User: The target is the CID domain of mouse Regulation of nuclear pre-mRNA domain-containing protein 2, and the binder is a 78-residue minibinder.

Target sequence: SAGALESSLDRKFQSVTNTMESIQGLSSWCIENKKHHSTIVYHWMKWLRRSTYPHRLNLFYLANDVIQNCKRKNAIIFRESFADVLPEAAALVKDPSVSKSIERIFKIWEDRNVYPEDMIVALREALMDRA

Starting binder: DLSGKTADELMAIYIILYWAFKAVEDEQEEDARTGSGDGSGSERARRQRARKRRLKRQMVVVKAAYKRERREEARRAA

A model of the two together, with the target as the first chain:
């Protein structure tokens, strides 16, 4: 049910840690549940807004894992769903403690053509407080 | 270079290196599928292999630093 999914998402996004096992485990779960991509991304954004900077970085590592794996896992829709929220999300990780790591993620997306150049520019501007 | 970094900072660096490495692997797979890489002797293939070697060396160094720092932080917390 919707309530059970939402409760599960709350637990998962609150508890993700900065380990590869935690990030990859939750990423695989998101991809496995791709028919709920909009709800998953909505709750990702909800927890991003509510979290400390270190946890926001963990959530970005999670999003990066989903976004980079989703094409070969037949879940490319996640790239569109995340694109809807990423400019706002980038503005929430401007703090110097995490922004360098976030910029490196955007560089990887640029180099791999994950998102169009104008999207990458918008994300960098949001990260540098220029939007 | 890695001195003074927390275990959390070292893990962050490792994750970024990991995905940079995977990006090169994806490029190599795409090149093989489309034939655009012109085989293993091409300059593109050589650059890709060199970048993977650099990233792998960096990952090894960062992972060792991470393990050491995690143990030290655990010991200080005890």
């Amino acid at each position: 049910s919707a309530g059970a999914l939402e409760s599960s998402l709350d637990r998962k996004f609150q508890s993700v840690t900065n380990t590869m096992e935690s990030i990859q485990g939750l990423s695989s779960w998101c991809i496995e549940n791709k028919k709920h991509h909009s709800t998953i991304v909505y709750h990702w954004m909800k927890w991003l807004r509510r979290s400390t900077y270190p946890h926001r970085l963990n959530l970005f590592y999670l999003a990066n894992d989903v976004i980079q794996n989703c094409k070969r896992k037949n879940a490319i829709i996640f790239r569109e769903s995340f694109a809807d929220v990423l400019p706002e999300a980038a503005a929430l990780v401007k703090d110097p403690s995490v922004s360098k790591s976030i910029e490196r993620i955007f560089k990887i997306w640029e180099d791999r053509n994950v998102y169009p150049e104008d999207m990458i520019v918008a994300l960098r501007e949001a990260l540098m407080d220029r939007a | 270079d890695l001195s003074g970094k927390t275990a959390d900072e070292l893990m962050a660096i490792y994750i970024i290196l990991y995905w940079a490495f995977k990006a090169v692997e994806d490029e190599q797979e795409e090149d093989a599928r489309t034939g655009s890489g012109d085989g293993s002797g091409s300059e593109r293939a050589r650059r890709q292999r060199a970048r993977k070697r650099r990233l792998k060396r960096q990952m090894v160094v960062v992972k060792a630093a991470y393990k050491r720092e995690r143990r030290e932080e655990a010991r200080r917390a005890a």

What does the site look like?

Model: It is mostly helical. The target offers nonpolar surface at Met20, Pro54, Leu57, Tyr61 and Ile108, charges at Glu21, Asp65, Arg72, Arg104 and Arg112, and a polar loop carrying Asn18 and Thr19. All structures and binding changes here are computed predictions, unconfirmed by measurement.

User: What does Ala20Lys do in the binder's first helix?

Model: This mutant ranks about level with the start, which remains the current lead. Neither has a reliably predicted position on the target, so there are no contacts to interpret.

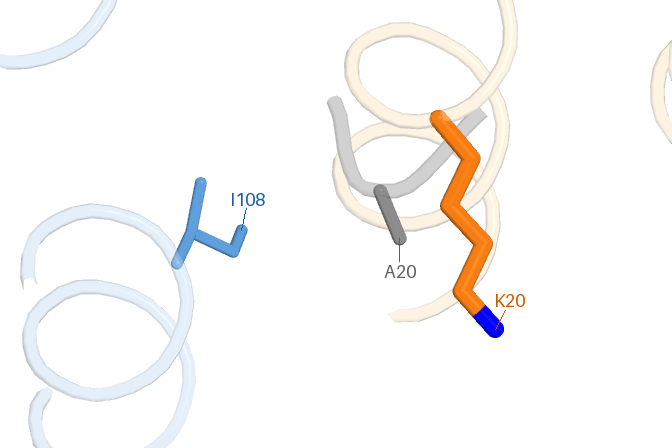
Ala20Lys is shown with target Ile108, with the old side chain in gray, the new one in orange and the target in blue. In every panel, a dashed line is a polar contact in that particular model; the discussion ignores those that don't recur across predictions.

User: And Asp8Met, in the same helix?

Model: The ranking hardly moves, and the edit is dropped. Trading an acid for a nonpolar chain leaves the binder's placement uncertain.

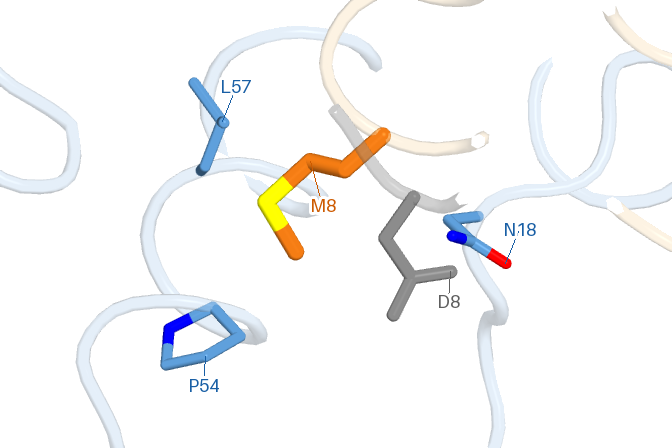
Asp8Met is shown with target Asn18, Pro54 and Leu57.

User: What about Tyr66His, in the second helix?

Model: It ranks far higher and becomes the current lead. The binder now has a well-defined placement, with His66 hydrogen bonding to the backbone of target Asn18 and resting against target Thr19. Histidine may fit beside this loop more easily than the longer tyrosine.

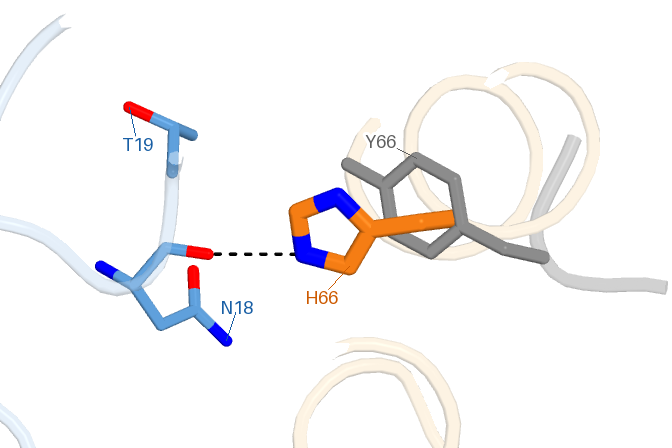
Tyr66His appears beside target Asn18 and Thr19.

User: How do Met11His, Ala23Gln and Lys63Trp fare together?

Model: They rank far lower than the current lead and are discarded. Beforehand, binder Met11 nestles among target Asn18, Thr19, Met20 and Tyr61, Ala23 grazes target Arg112, and Lys63 forms a salt bridge with target Glu21. Afterwards the binder cannot be placed reliably, and no single edit can take the blame.

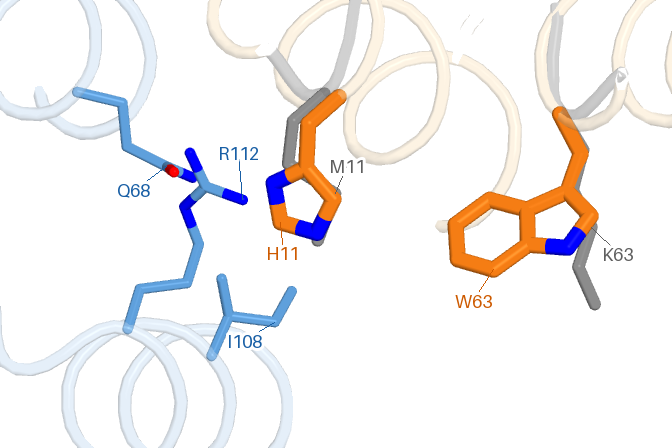
Met11His and Lys63Trp are shown with target Gln68, Ile108 and Arg112, with the old binder laid onto the new pose.

User: What happens with Lys22Arg, in the first helix?

Model: It ranks about the same, so lysine stays. Arginine adds a hydrogen bond to target Asn69, and binder Asp8 gains contact with target Leu57. Both side chains, however, leave a positive charge near target Arg72.

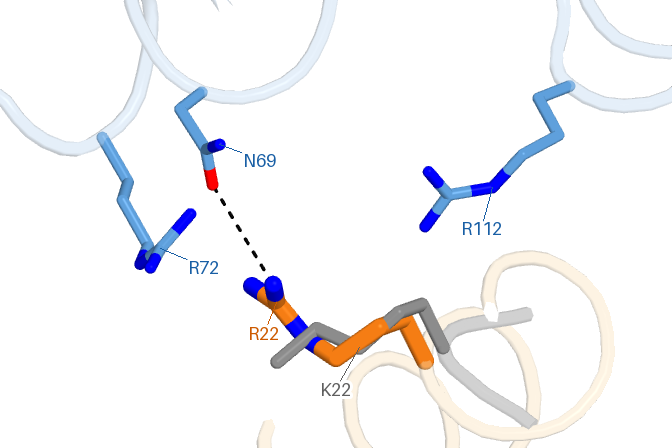
Lys22Arg is drawn with target Asn69, Arg72 and Arg112.

User: And Gln58Glu, in the second helix?

Model: That mutant ranks slightly lower and is set aside. Neither residue touches the target consistently. Binder Trp19 loses contact with target Arg112, but nothing at the edited position explains the dip.

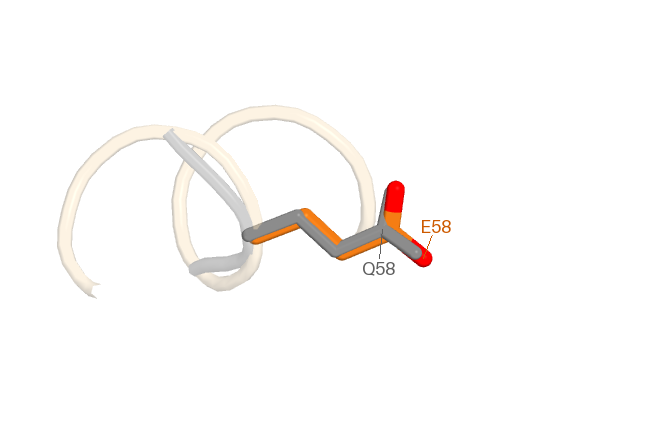
Gln58Glu is shown with no target residue close enough to draw.

User: What does Lys63His do?

Model: It ranks slightly lower, so lysine is kept. The salt bridge to target Glu21 gives way to a glancing touch, although binder Ala23 settles against target Arg112. A shorter, mostly neutral histidine is probably a poorer partner for the acid.

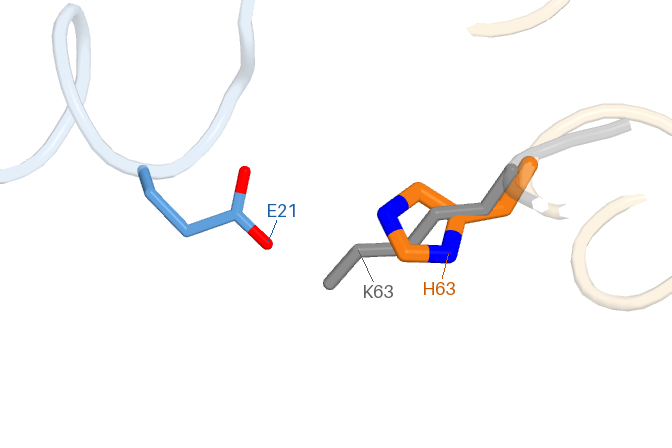
Lys63His appears with target Glu21.

User: How about Met11Phe, Ala12Tyr and Arg70Phe?

Model: The combination ranks far lower and is dropped. Phe11 adds target Ile23 to methionine's contacts, and Tyr12 leans on target Arg104 and Ile108 where alanine only skims the surface. In the second helix, Phe70 still touches the target loop but lacks arginine's hydrogen bond to Asn18.

Elsewhere, binder Asp8 trades target Asn18 for polar links to Tyr61, Ser101 and Arg104, while binder Ile16 and Tyr18 lose target Arg104 and Met20, respectively. The added bulk may shift the interface, but the edits cannot be judged separately.

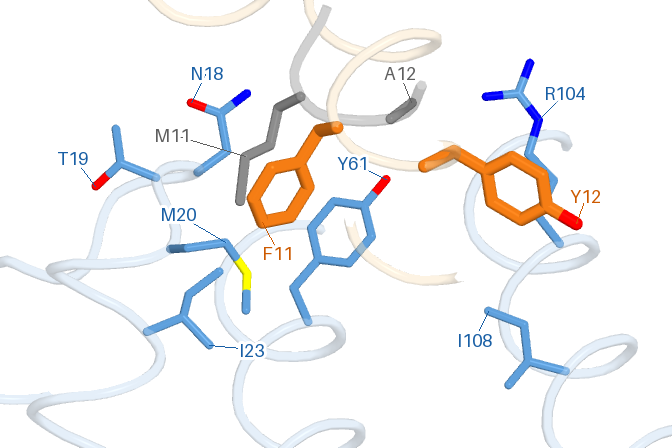
Met11Phe and Ala12Tyr are shown with target Asn18, Thr19, Met20, Ile23, Tyr61, Arg104 and Ile108.

User: And Asp8Lys, Tyr14Val and His66Ser?

Model: This mutant also ranks far lower, leaving the current lead unchanged. Binder position 8 swaps a hydrogen bond to target Asn18 for contact with Pro54, Val14 retains target Met20, and Ser66 has no lasting hold on the loop. Despite some new contacts elsewhere, binder Trp19 loses target Ile108 and Arg112, and the Lys63 salt bridge breaks. Losing the loop contact may contribute, though that edit is not isolated.

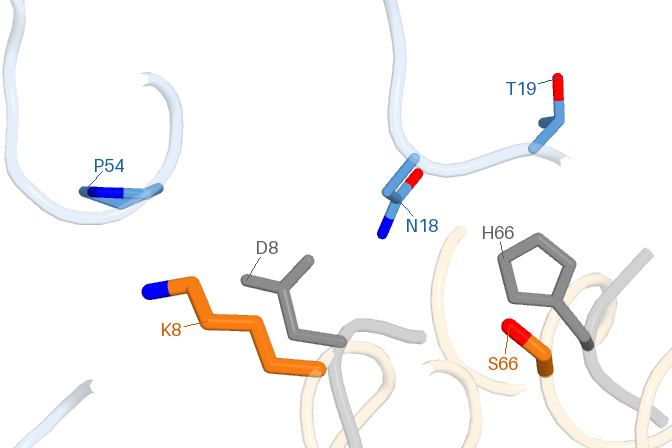
Asp8Lys and His66Ser are drawn with target Asn18, Thr19 and Pro54.

User: What does Met11Trp do alone?

Model: It ranks far lower, so methionine stays. Tryptophan touches the same target residues, but binder Asp8 loses its bond to target Asn18, and binder Trp19 parts from target Ile108 and Arg112. The large double ring plausibly displaces the first helix.

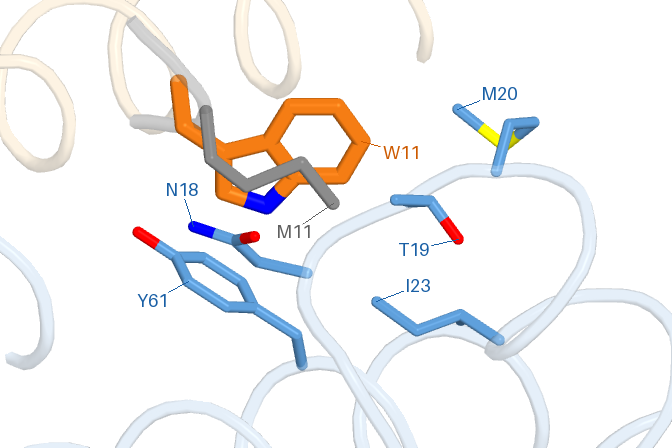
Met11Trp is shown among target Asn18, Thr19, Met20, Ile23 and Tyr61.

User: And Arg70Gln?

Model: The mutant ranks far lower, and arginine is retained. Glutamine keeps a hydrogen bond to target Asn18 but loses Thr19. Binder His66 also loses its backbone bond to that loop, while binder Met11 and Trp19 lose target Tyr61 and Arg112, respectively. Arginine's reach or charge therefore seems to matter beyond its hydrogen bond.

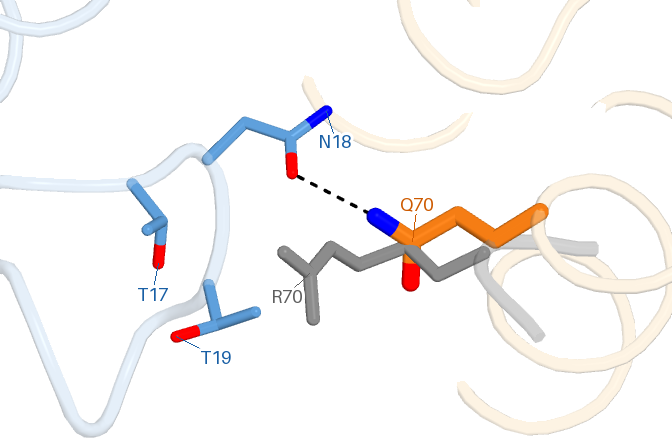
Arg70Gln appears beside target Thr17, Asn18 and Thr19.

User: How does Ala23Gln fare by itself?

Model: It ranks higher and joins His66 in the current lead. Alanine only brushes target Arg112, whereas glutamine reaches from the first helix to hydrogen bond with it, which likely explains the gain. The earlier triple mutant masks this benefit.

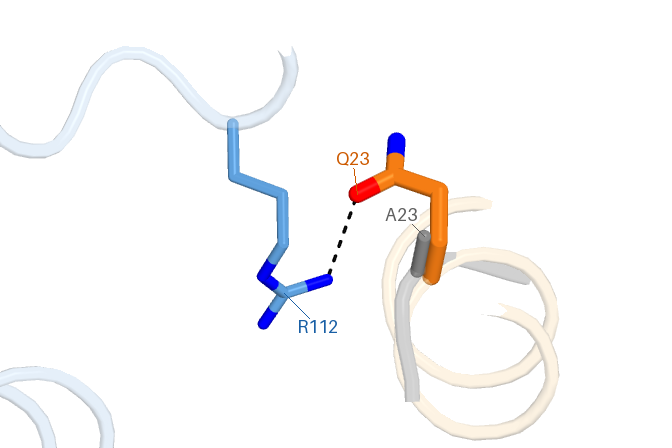
Ala23Gln is shown with target Arg112.

User: What about Asp8Met on this background?

Model: The rank is essentially unchanged, and aspartate stays. A hydrogen bond to target Asn18 is exchanged for nonpolar contact with target Pro54 and Leu57, apparently an even trade.

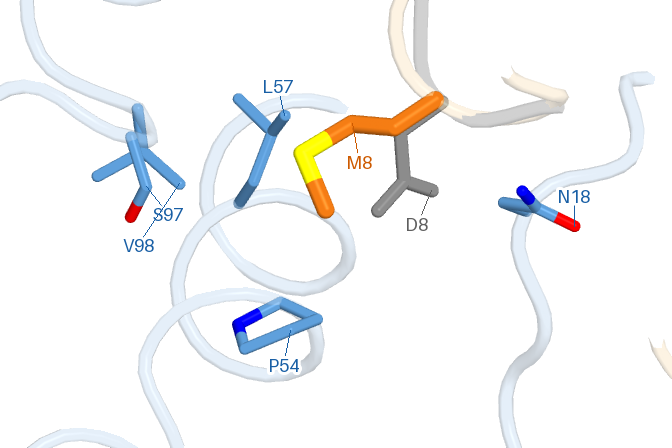
Asp8Met is drawn with target Asn18, Pro54, Leu57, Ser97 and Val98.

User: And Trp19Ile, in the first helix?

Model: It ranks far lower and is rejected. Tryptophan spans target Gln68, Ile108 and Arg112, and with isoleucine the binder's placement becomes uncertain. A small branched chain probably cannot cover that broad patch.

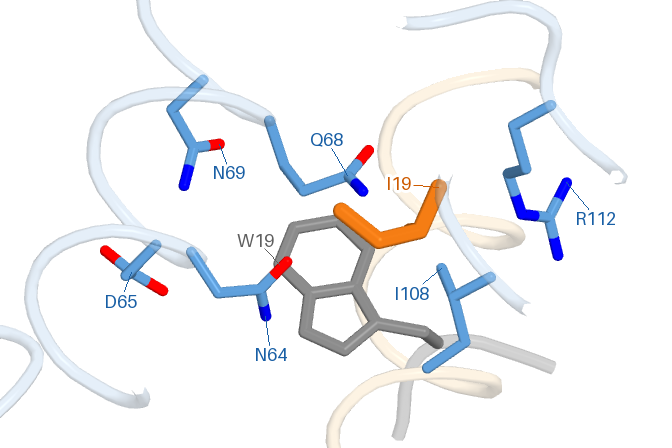
Trp19Ile is shown with target Asn64, Asp65, Gln68, Asn69, Ile108 and Arg112.

User: What comes of Asp8Met, Ile15Val and Ile16Thr together?

Model: This mutant ranks higher, and all three edits enter the current lead. Met8 again trades target Asn18 for Pro54 and Leu57, Val15 preserves contact with target Tyr61, and Thr16 hydrogen bonds to target Arg104 where isoleucine merely rests against it. Since Asp8Met alone is neutral, the gain presumably involves the other edits. A hydroxyl suits arginine, but threonine's share is not isolated.

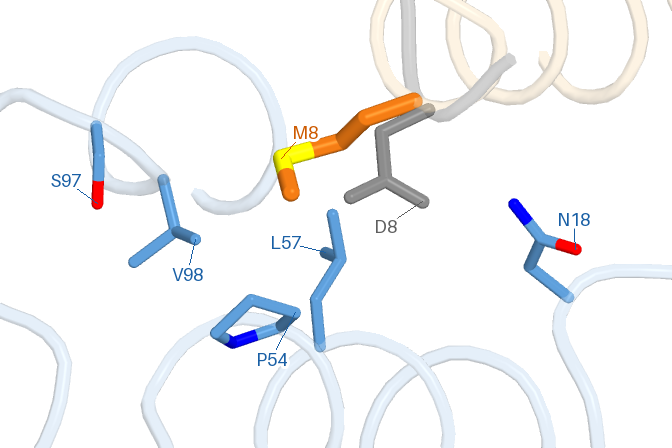
Asp8Met appears with target Asn18, Pro54, Leu57, Ser97 and Val98.

User: How about Met8Arg, Met11Phe and Gln23His?

Model: They rank about level with the current lead and are not adopted. Arg8 keeps target Pro54 and Leu57 and adds a hydrogen bond to the backbone of Ser97. Phe11 adds target Ile23, and His23 keeps the bond to target Arg112 while lying against it. Extra contacts need not improve the rank, and phenylalanine at binder position 11 is tolerated in this company.

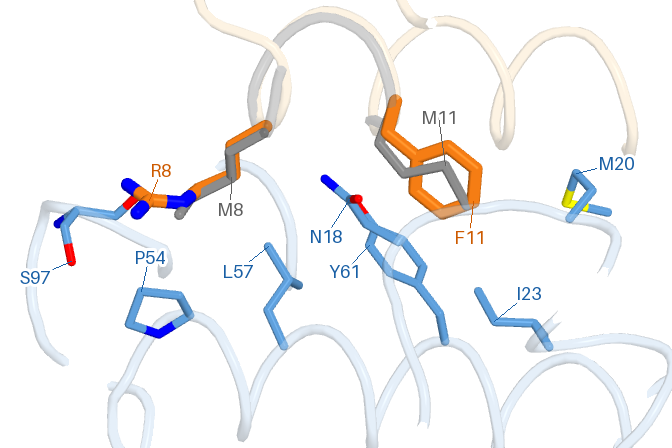
Met11Phe and Met8Arg are shown with target Asn18, Met20, Ile23, Pro54, Leu57, Tyr61 and Ser97.

User: What does Trp19Tyr do?

Model: It ranks lower, so tryptophan remains. Tyrosine keeps target Gln68, Ile108 and Arg112, adds Asn64 and hydrogen bonds to Asp65. Those contacts do not explain the decline, though a preference for a broad ring would fit both this and the larger drop with isoleucine.

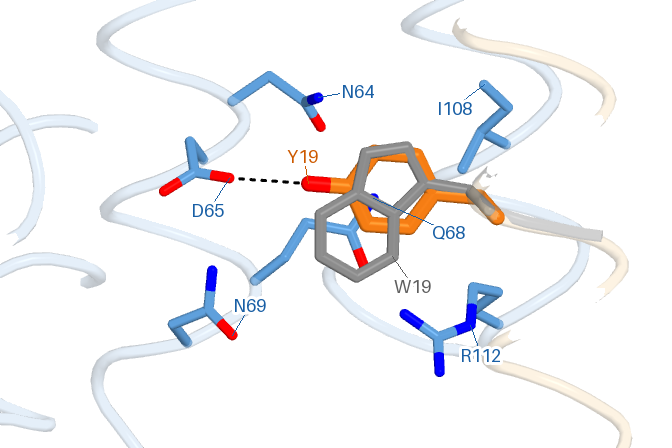
Trp19Tyr is drawn with target Asn64, Asp65, Gln68, Asn69, Ile108 and Arg112.

User: And His66Phe?

Model: The two rank about equally, and histidine stays. Phenylalanine lies against target Asn18, giving up the backbone hydrogen bond and the Thr19 contact. Among other shifts, binder Asp26 gains a salt bridge to target Arg72, and binder Met8 loses target Pro54. Histidine's bond thus seems dispensable here. The original tyrosine's hydroxyl may fit poorly, although the backgrounds differ.

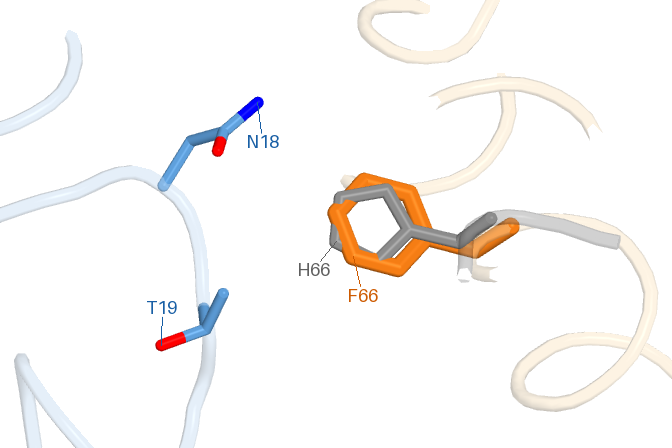
His66Phe appears beside target Asn18 and Thr19.

User: Which design is best overall?

Model: It is the one carrying Asp8Met, Ile15Val, Ile16Thr, Ala23Gln and Tyr66His. It ranks far higher than the start and has a confidently predicted interface.

Final binder: DLSGKTAMELMAIYVTLYWAFKQVEDEQEEDARTGSGDGSGSERARRQRARKRRLKRQMVVVKAAHKRERREEARRAA

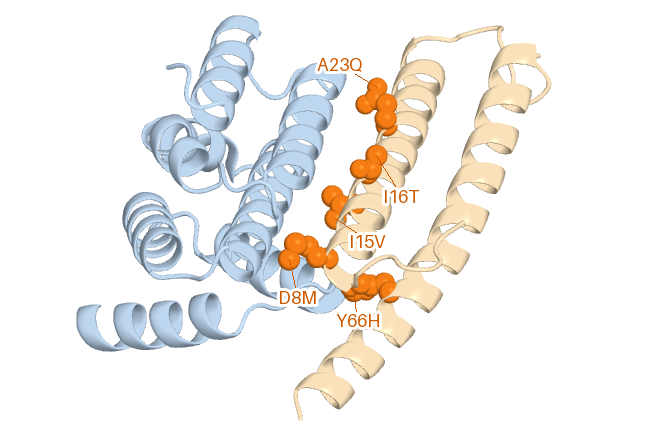
The whole final complex shows the target in pale blue and the binder in pale orange, with side chains that differ from the start as orange spheres.

User: What does this target want from a binder?

Model: On the binder's first helix, the predictions favor tryptophan at 19 across target Gln68, Ile108 and Arg112, and methionine at 11 against target Met20 and Tyr61. They also favor a hydrogen-bonding side chain at 23 for target Arg112, and possibly one at 16 for target Arg104. Position 8 accepts varied chemistry.

On the second helix, they favor arginine at 70 and histidine or phenylalanine at 66 against the target's Asn18 loop, with a milder preference for lysine at 63 opposite target Glu21.

They disfavor tyrosine at binder position 66, tryptophan at 11, glutamine at 70 and smaller side chains at 19. Several mutants that rank far lower also loosen binder Trp19 from a distance, so the predictions favor edits that leave the rest of the interface seated.